Engineer: The target is a DUF6980 domain-containing protein from Alphaproteobacteria: MNEKREFCLSERCHLTRSNSGAGHDTRFDEYFIPMDAHGVVRQQLFFCLWCGAKLPVSHRDEWFDKLEAMGIDPMHQDVPEEFKTDVWRTKKS

The starting design is a 67-residue minibinder: SIYKIVKKYFSGPLSVDVNFEFDKNGNPYLLIKVFDLKTGRPKGYLIFSLKKEEVIEEKKFKEKYYQ

Backbone model:
Amino acid sequence: MNEKREFCLSERCHLTRSNSGAGHDTRFDEYFIPMDAHGVVRQQLFFCLWCGAKLPVSHRDEWFDKLEAMGIDPMHQDVPEEFKTDVWRTKKS
Amino acid sequence: SIYKIVKKYFSGPLSVDVNFEFDKNGNPYLLIKVFDLKTGRPKGYLIFSLKKEEVIEEKKFKEKYYQ
């Protein structure tokens, strides 16, 4: 039994299950519901639809800021592998 | 459709996040955030009034390009 509302973001919460219908962009830690068949139009989620826990704030701006500080332009260059997943924001520096 | 509306203001392949909201007077609108599809870079946003059924605000973020 998890102890807090944080358990909603655990493997036991329906939002984190692969069959929940919700999408997760792991780079930015953003959650969404696709609104079209191709997933390019999305309803952004700020709270879990099942337990109501507040979801993490997007890391999208930080992602671009860190790459810029490294001299990398993702429009024209491949990004480091850690920036293709959540590793860039979850590993210790 | 929302994608067709967005394409009137932004070019290239796009990703779009939409939120349904109310202004202080109770009028419903959509906050439509626009991103570059490949990189995810924010390009701007639109405010679409559901009462007026039209875009009432547009913001495009600046990008620097070298040619």

Where do they meet?

Analyst: The binder's first strand pairs with the target's backbone at Val40 and Arg42, while its first helix covers target Val40 and Val41. Its second strand and the following loop reach target Arg60, Phe64, Pro74 and Met75. These structures are computed, and every binding effect is a prediction, not a measurement.

Engineer: What does Val18 to Ile do in the binder's first strand?

Analyst: Val18 contacts target Met35 and hydrogen-bonds through its backbone to Arg42 and Gln43. The replacement is predicted to be tolerated, without gain, so Val stays. Ile adds a backbone bond to target Gln44 but loses Met35, perhaps an even trade.

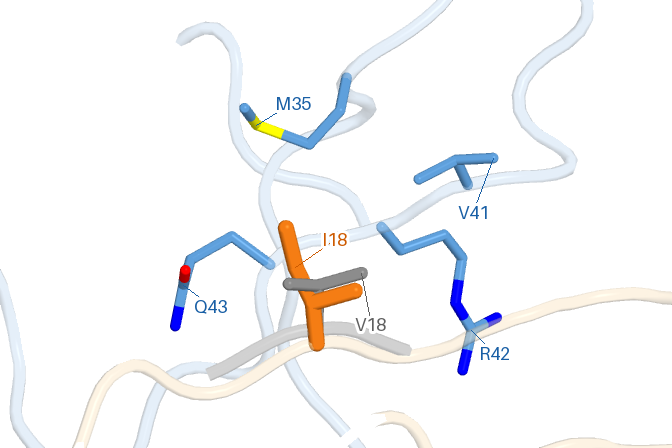
Binder Val18 to Ile, with the old side chain gray, the new one orange, and target Met35, Val41, Arg42 and Gln43 blue. Throughout, dashed lines are the polar contacts of just the one model drawn; a bond that most other predictions lack is treated as absent in the text.

Engineer: And Lys33 to Leu, in the second strand?

Analyst: Lys33 only grazes target Gln44. The mutant scores far below the starting design and has no reliable placement on the target. So faint a contact doesn't explain that.

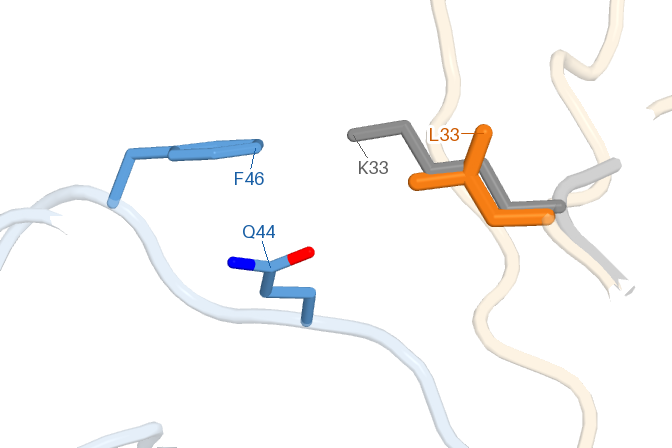
Lys33 to Leu, with target Gln44 and Phe46.

Engineer: What about Ile2 to Tyr, in the first helix?

Analyst: Ile2 rests against target Val41. The modelled interaction gets much weaker, and the binding arrangement becomes uncertain. A bulky ring may not fit where the branched side chain does.

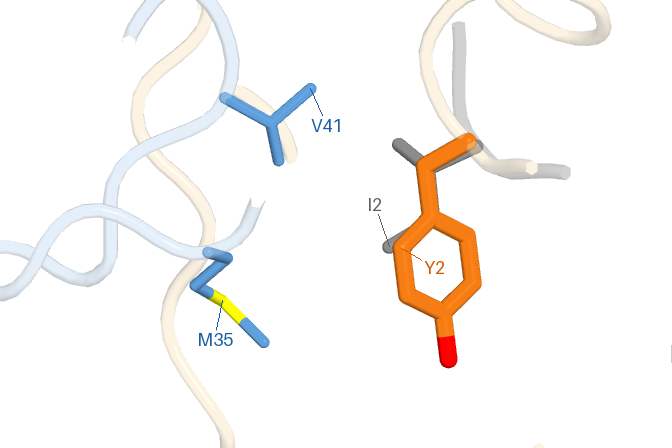
Ile2 to Tyr, with target Met35 and Val41.

Engineer: How does Ser15 to Tyr fare in the first strand?

Analyst: Ser15 just brushes target Val40 and Arg42. This replacement is expected to enhance affinity, and the mutant becomes the working design. Tyr lies against both residues and hydrogen-bonds to target Arg60, so its broad ring and longer reach probably help. Elsewhere, binder Lys38 gains a backbone bond to target Arg27, while Val18 and Asn19 give up some contacts.

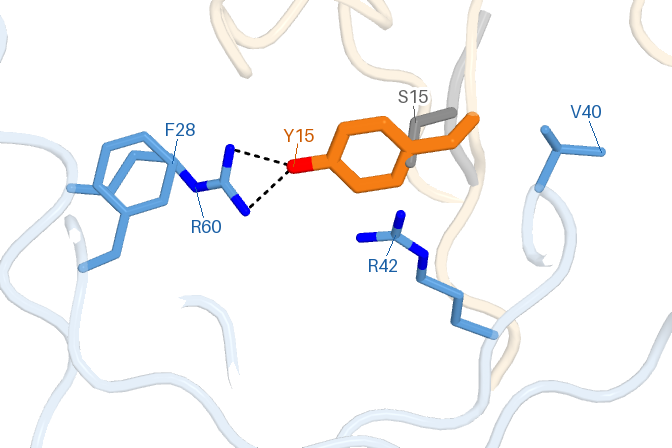
Ser15 to Tyr, with target Phe28, Val40, Arg42 and Arg60.

Engineer: What follows from Gly40 to Glu, in the loop after the second strand?

Analyst: The glycine backbone hydrogen-bonds to target Arg60. Glu is predicted to be severely damaging, leaving no dependable bound model. Its length or negative charge may suit this spot poorly.

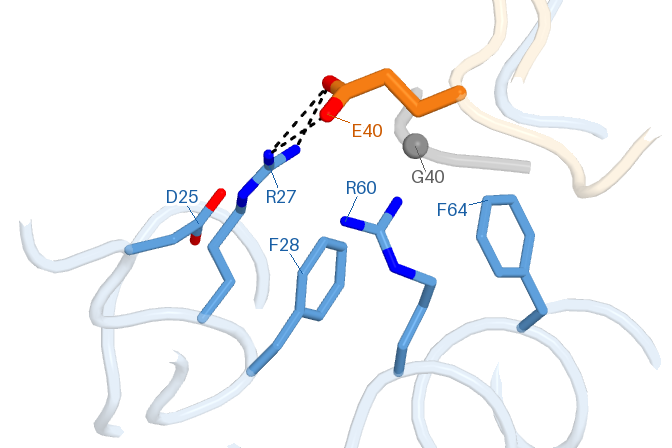
Gly40 to Glu, with target Asp25, Arg27, Phe28 and Arg60.

Engineer: And Leu37 to Met, in that loop?

Analyst: Leu37 makes glancing contact with target Val40. The mutant scores about level with the working design, so Leu remains. Met sits more fully against Val40, to no evident benefit.

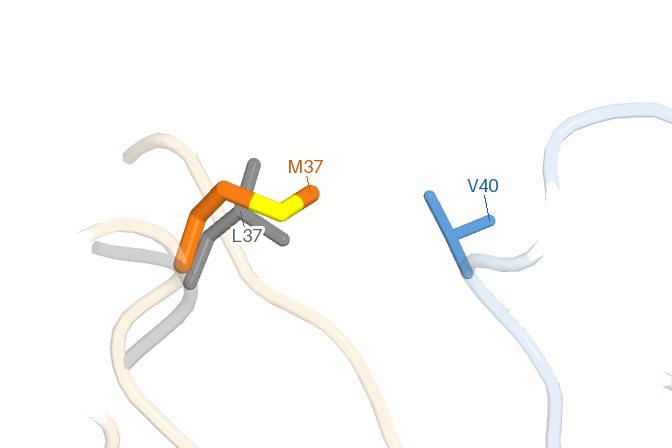
Leu37 to Met, with target Val40.

Engineer: What about Lys64 to Leu, in the binder's tail?

Analyst: Lys64 has no consistent target partner here. The modelled interaction gets weaker. Leu finds no partner either, so direct contacts offer no explanation.

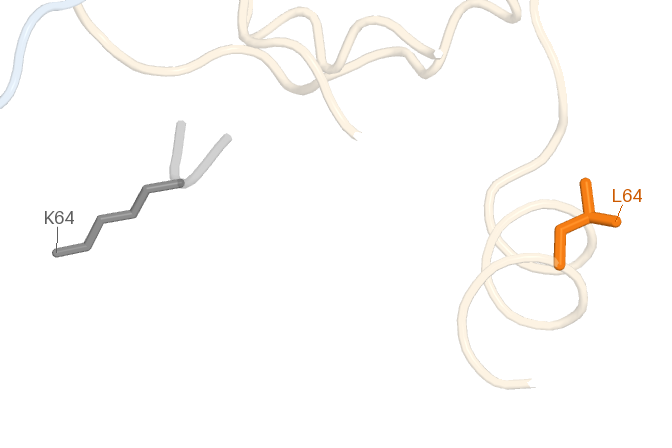
Lys64 to Leu, with the old binder overlaid on the new pose.

Engineer: How about Leu37 to Ala?

Analyst: This shortens the side chain that skims target Val40. Predicted affinity is essentially unchanged, and Ala isn't adopted. It makes no steady contact, which, together with the Met result, suggests this side chain contributes little.

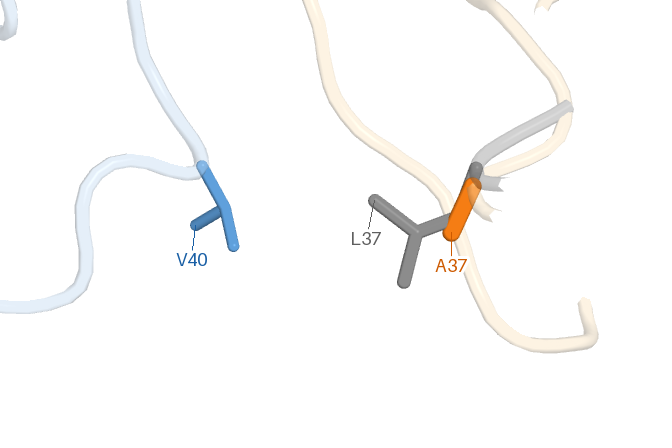
Leu37 to Ala, with target Val40.

Engineer: What does Tyr65 to Leu do in the tail?

Analyst: Tyr65 lies against target Asp73 in this model. The replacement is predicted to be tolerated but no better, so Tyr stays. Leu meets target Glu68 instead, hinting that the tail has comparable ways to settle.

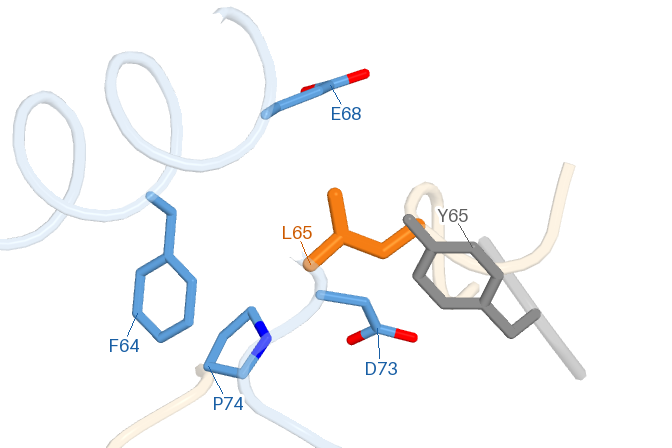
Tyr65 to Leu, the old binder overlaid on the new pose, with target Glu68 and Asp73.

Engineer: And the binder's loop residue Arg41 to Lys?

Analyst: Arg41 leans on target Phe64. The modelled interaction gets stronger, and Lys joins the working design. It contacts both Phe64 and Met75, possibly fitting its carbon chain better to that nonpolar patch while keeping the charge. Binder Asp17 also gains contact with target Gln44, and Asn19 loses its bond to target Gln43.

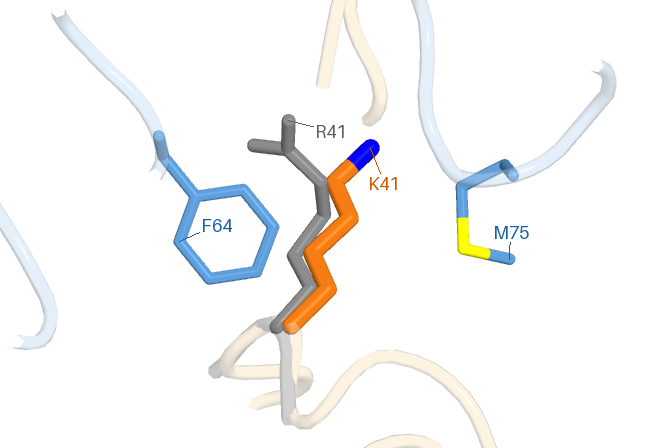
Arg41 to Lys, with target Phe64 and Met75.

Engineer: What happens with Asp17 to Met, in the first strand?

Analyst: Asp17 forms a salt bridge with target Arg42 and touches Gln44, but sits near the similarly charged Glu30. The modelled interaction holds about steady, so Asp is retained. Met contacts target Phe32, Arg42 and Gln44. Extra packing and relief from repulsion may offset the lost bridge.

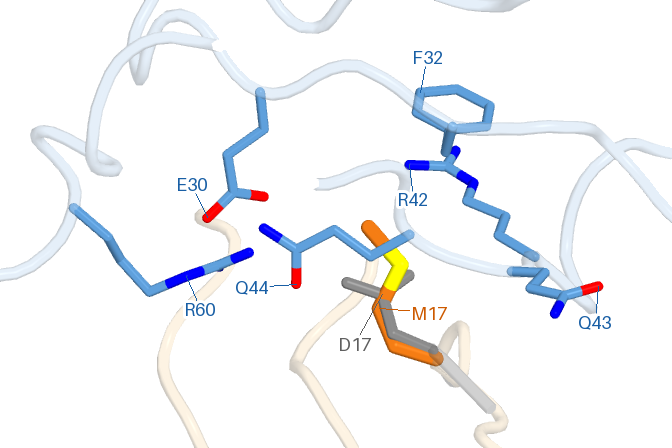
Asp17 to Met, with target Glu30, Phe32, Arg42 and Gln44.

Engineer: Suppose that strand takes Leu14 to Thr, Tyr15 to Glu and Val18 to Met together?

Analyst: Leu14 grazes target Val40, Tyr15 engages Val40, Arg42 and Arg60, and Val18 pairs with the backbone of Arg42. The combination is expected to reduce affinity sharply, and its placement is unreliable. Losing the tyrosine ring is a plausible cause, but no replacement can be singled out.

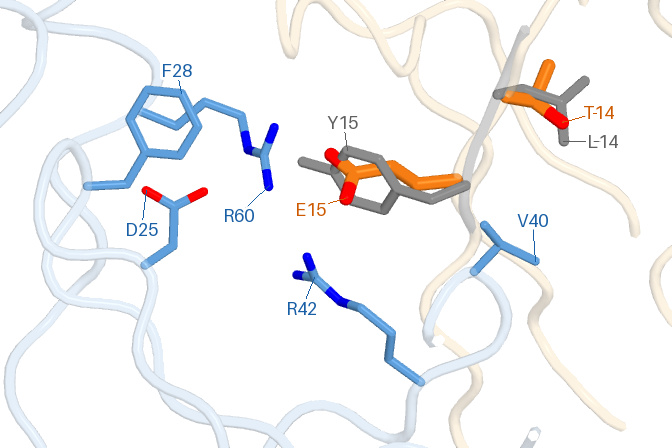
Tyr15 to Glu and Leu14 to Thr, overlaid on the earlier pose, with target Val40, Arg42 and Arg60.

Engineer: What about the binder's loop residue Pro42 to Met?

Analyst: Pro42 sits against target Arg60. This mutant scores below the working design. Met has no lasting contact, and binder Ile2 loses target Val41 while Asp17 loses its salt bridge. Proline's rigidity may help position the loop.

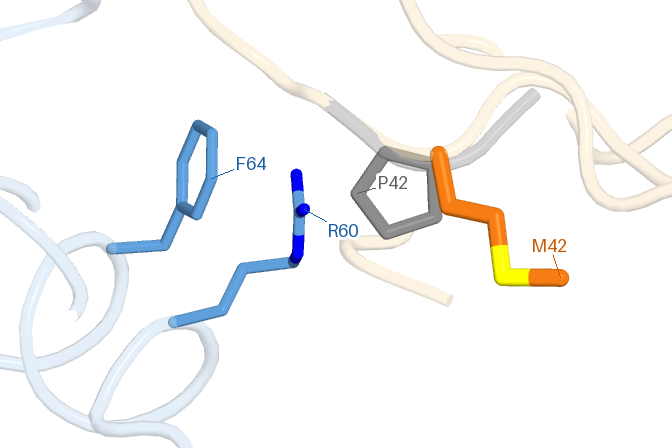
Pro42 to Met, with target Arg60 and Phe64.

Engineer: And Val16 to Ile, with Tyr65 to Glu and Tyr66 to Lys?

Analyst: In the first strand, Val16 makes backbone bonds to target Val40 and Arg42 and touches Val41. In the tail, Tyr65 now has no steady partner, and Tyr66 brushes target Asp73. The set is predicted to be damaging. Ile keeps the valine's contacts, neither tail residue engages, and the Ile2 contact and Asp17 salt bridge go. The individual effects can't be separated.

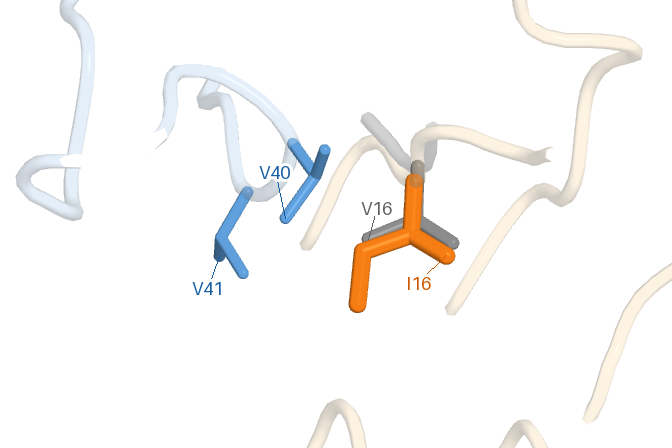
Val16 to Ile, with target Val40 and Val41.

Engineer: How does Tyr66 to Arg do alone?

Analyst: Tyr66 has only that faint contact with target Asp73. The replacement is expected to reduce affinity. Arg finds no stable partner and the Asp17 salt bridge disappears, so the effect may be indirect.

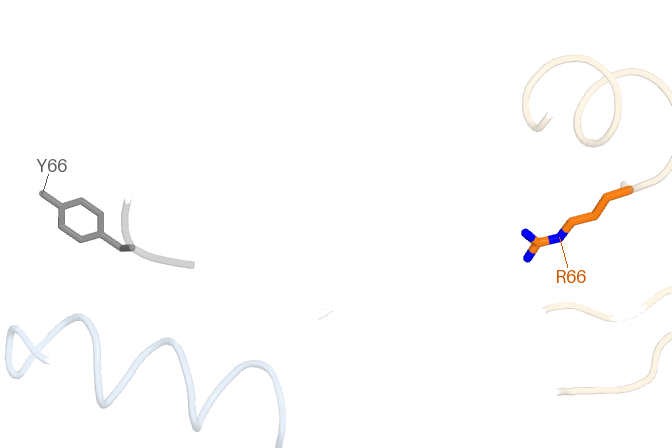
Tyr66 to Arg, with the old binder overlaid on the new pose.

Engineer: What about Asp17 to Arg?

Analyst: Asp17 lies by target Glu30 and Gln44 and bridges to Arg42. The modelled interaction gets far weaker, with no trustworthy bound arrangement. Arg could in principle attract Glu30, but repulsion from Arg42 may dominate.

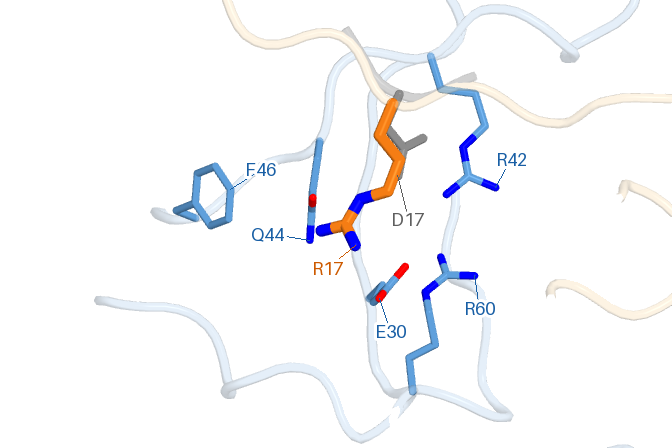
Asp17 to Arg, overlaid on the earlier pose, with target Glu30, Arg42 and Gln44.

Engineer: And Lys33 to Glu?

Analyst: This reverses the charge that skims target Gln44. The mutant scores below the working design. Glu makes no regular contact, and binder Asp17 loses its salt bridge and Gln44 contact, though Asn19 regains its bond to target Gln43. Given the Leu result too, Lys33 may support the neighbouring strand.

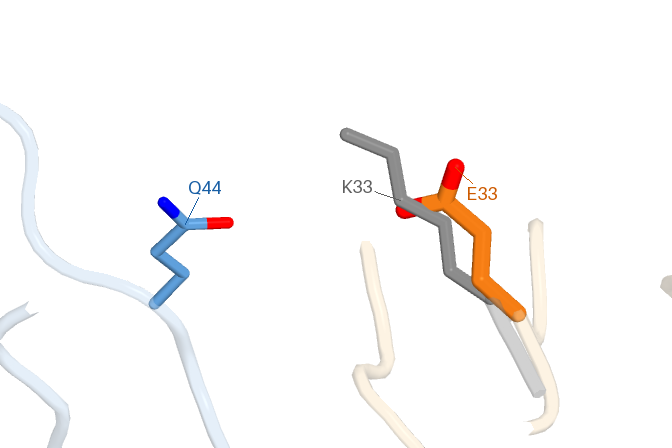
Lys33 to Glu, with target Gln44.

Engineer: What comes of combining Asp17 to Tyr, Lys38 to Arg and Gly40 to Ser?

Analyst: Asp17 has the same target neighbours, while the backbones of Lys38 and Gly40 bond to target Arg27 and Arg60, respectively. The combination is predicted to be advantageous and becomes the working design. Tyr17 hydrogen-bonds to target Glu30 and spreads across it, Phe32, Arg42 and Gln44. Arg38 bonds to the backbone of target Met75. Ser40 keeps the Arg60 bond, adds one to target Arg27 and touches Phe28. These gains seem to outweigh contacts lost by binder Asp36 and Thr39, though the credit belongs to the set.

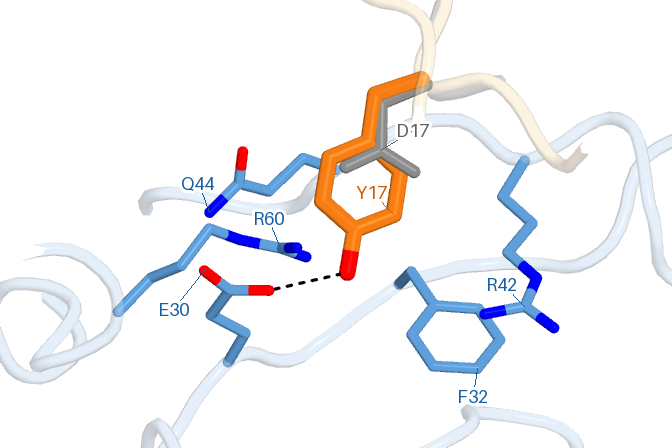
Asp17 to Tyr, with target Glu30, Phe32, Arg42 and Gln44.

Engineer: And Tyr17 to Asn from there?

Analyst: Tyr17 spans target Glu30, Phe32, Arg42 and Gln44. The mutant scores far below the working design. Asn hydrogen-bonds to Glu30 and Gln44 but no longer covers Phe32 or Arg42, suggesting that hydrogen bonds alone can't substitute for the ring's packing.

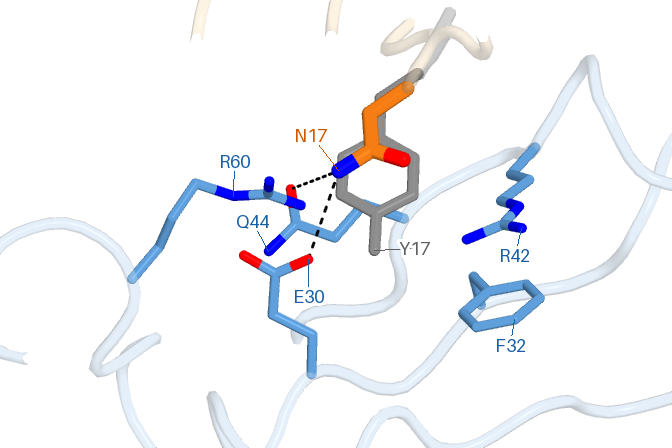
Tyr17 to Asn, with target Glu30, Phe32, Arg42 and Gln44.

Engineer: Which design comes out best overall?

Analyst: The one carrying Ser15 to Tyr, Asp17 to Tyr, Lys38 to Arg, Gly40 to Ser and Arg41 to Lys. It scores far above the start, with a confidently predicted interface. Its sequence is: SIYKIVKKYFSGPLYVYVNFEFDKNGNPYLLIKVFDLRTSKPKGYLIFSLKKEEVIEEKKFKEKYYQ

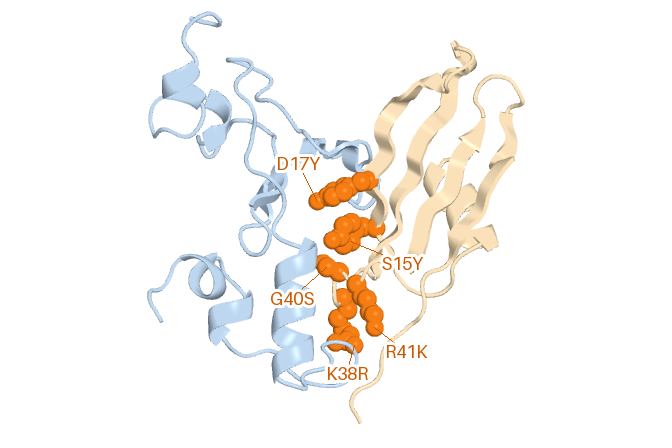
The final complex, with the target pale blue, the binder pale orange and side chains that differ from the start as orange spheres.

Engineer: So what does this target want from a binder?

Analyst: The predictions favor a strand whose Val16 and Val18 pair with the target's backbone, with Ile2 and Tyr3 covering the target's neighbouring valines. At binder positions 15 and 17 they favor tyrosines, which lay their rings against target Arg42 and hydrogen-bond to Arg60 and Glu30. In the loop, they favor a small residue at 40, Lys41 against target Phe64 and Met75, and Pro42, while position 37 accepts Leu, Met or Ala.

They argue against Tyr at binder position 2, Arg or Asn at 17, and Glu at 40. They also favor keeping Lys33, Tyr66 and Lys64, the last of which forms a salt bridge with target Glu68 in the final model. A residue with little visible contact is not necessarily free to change.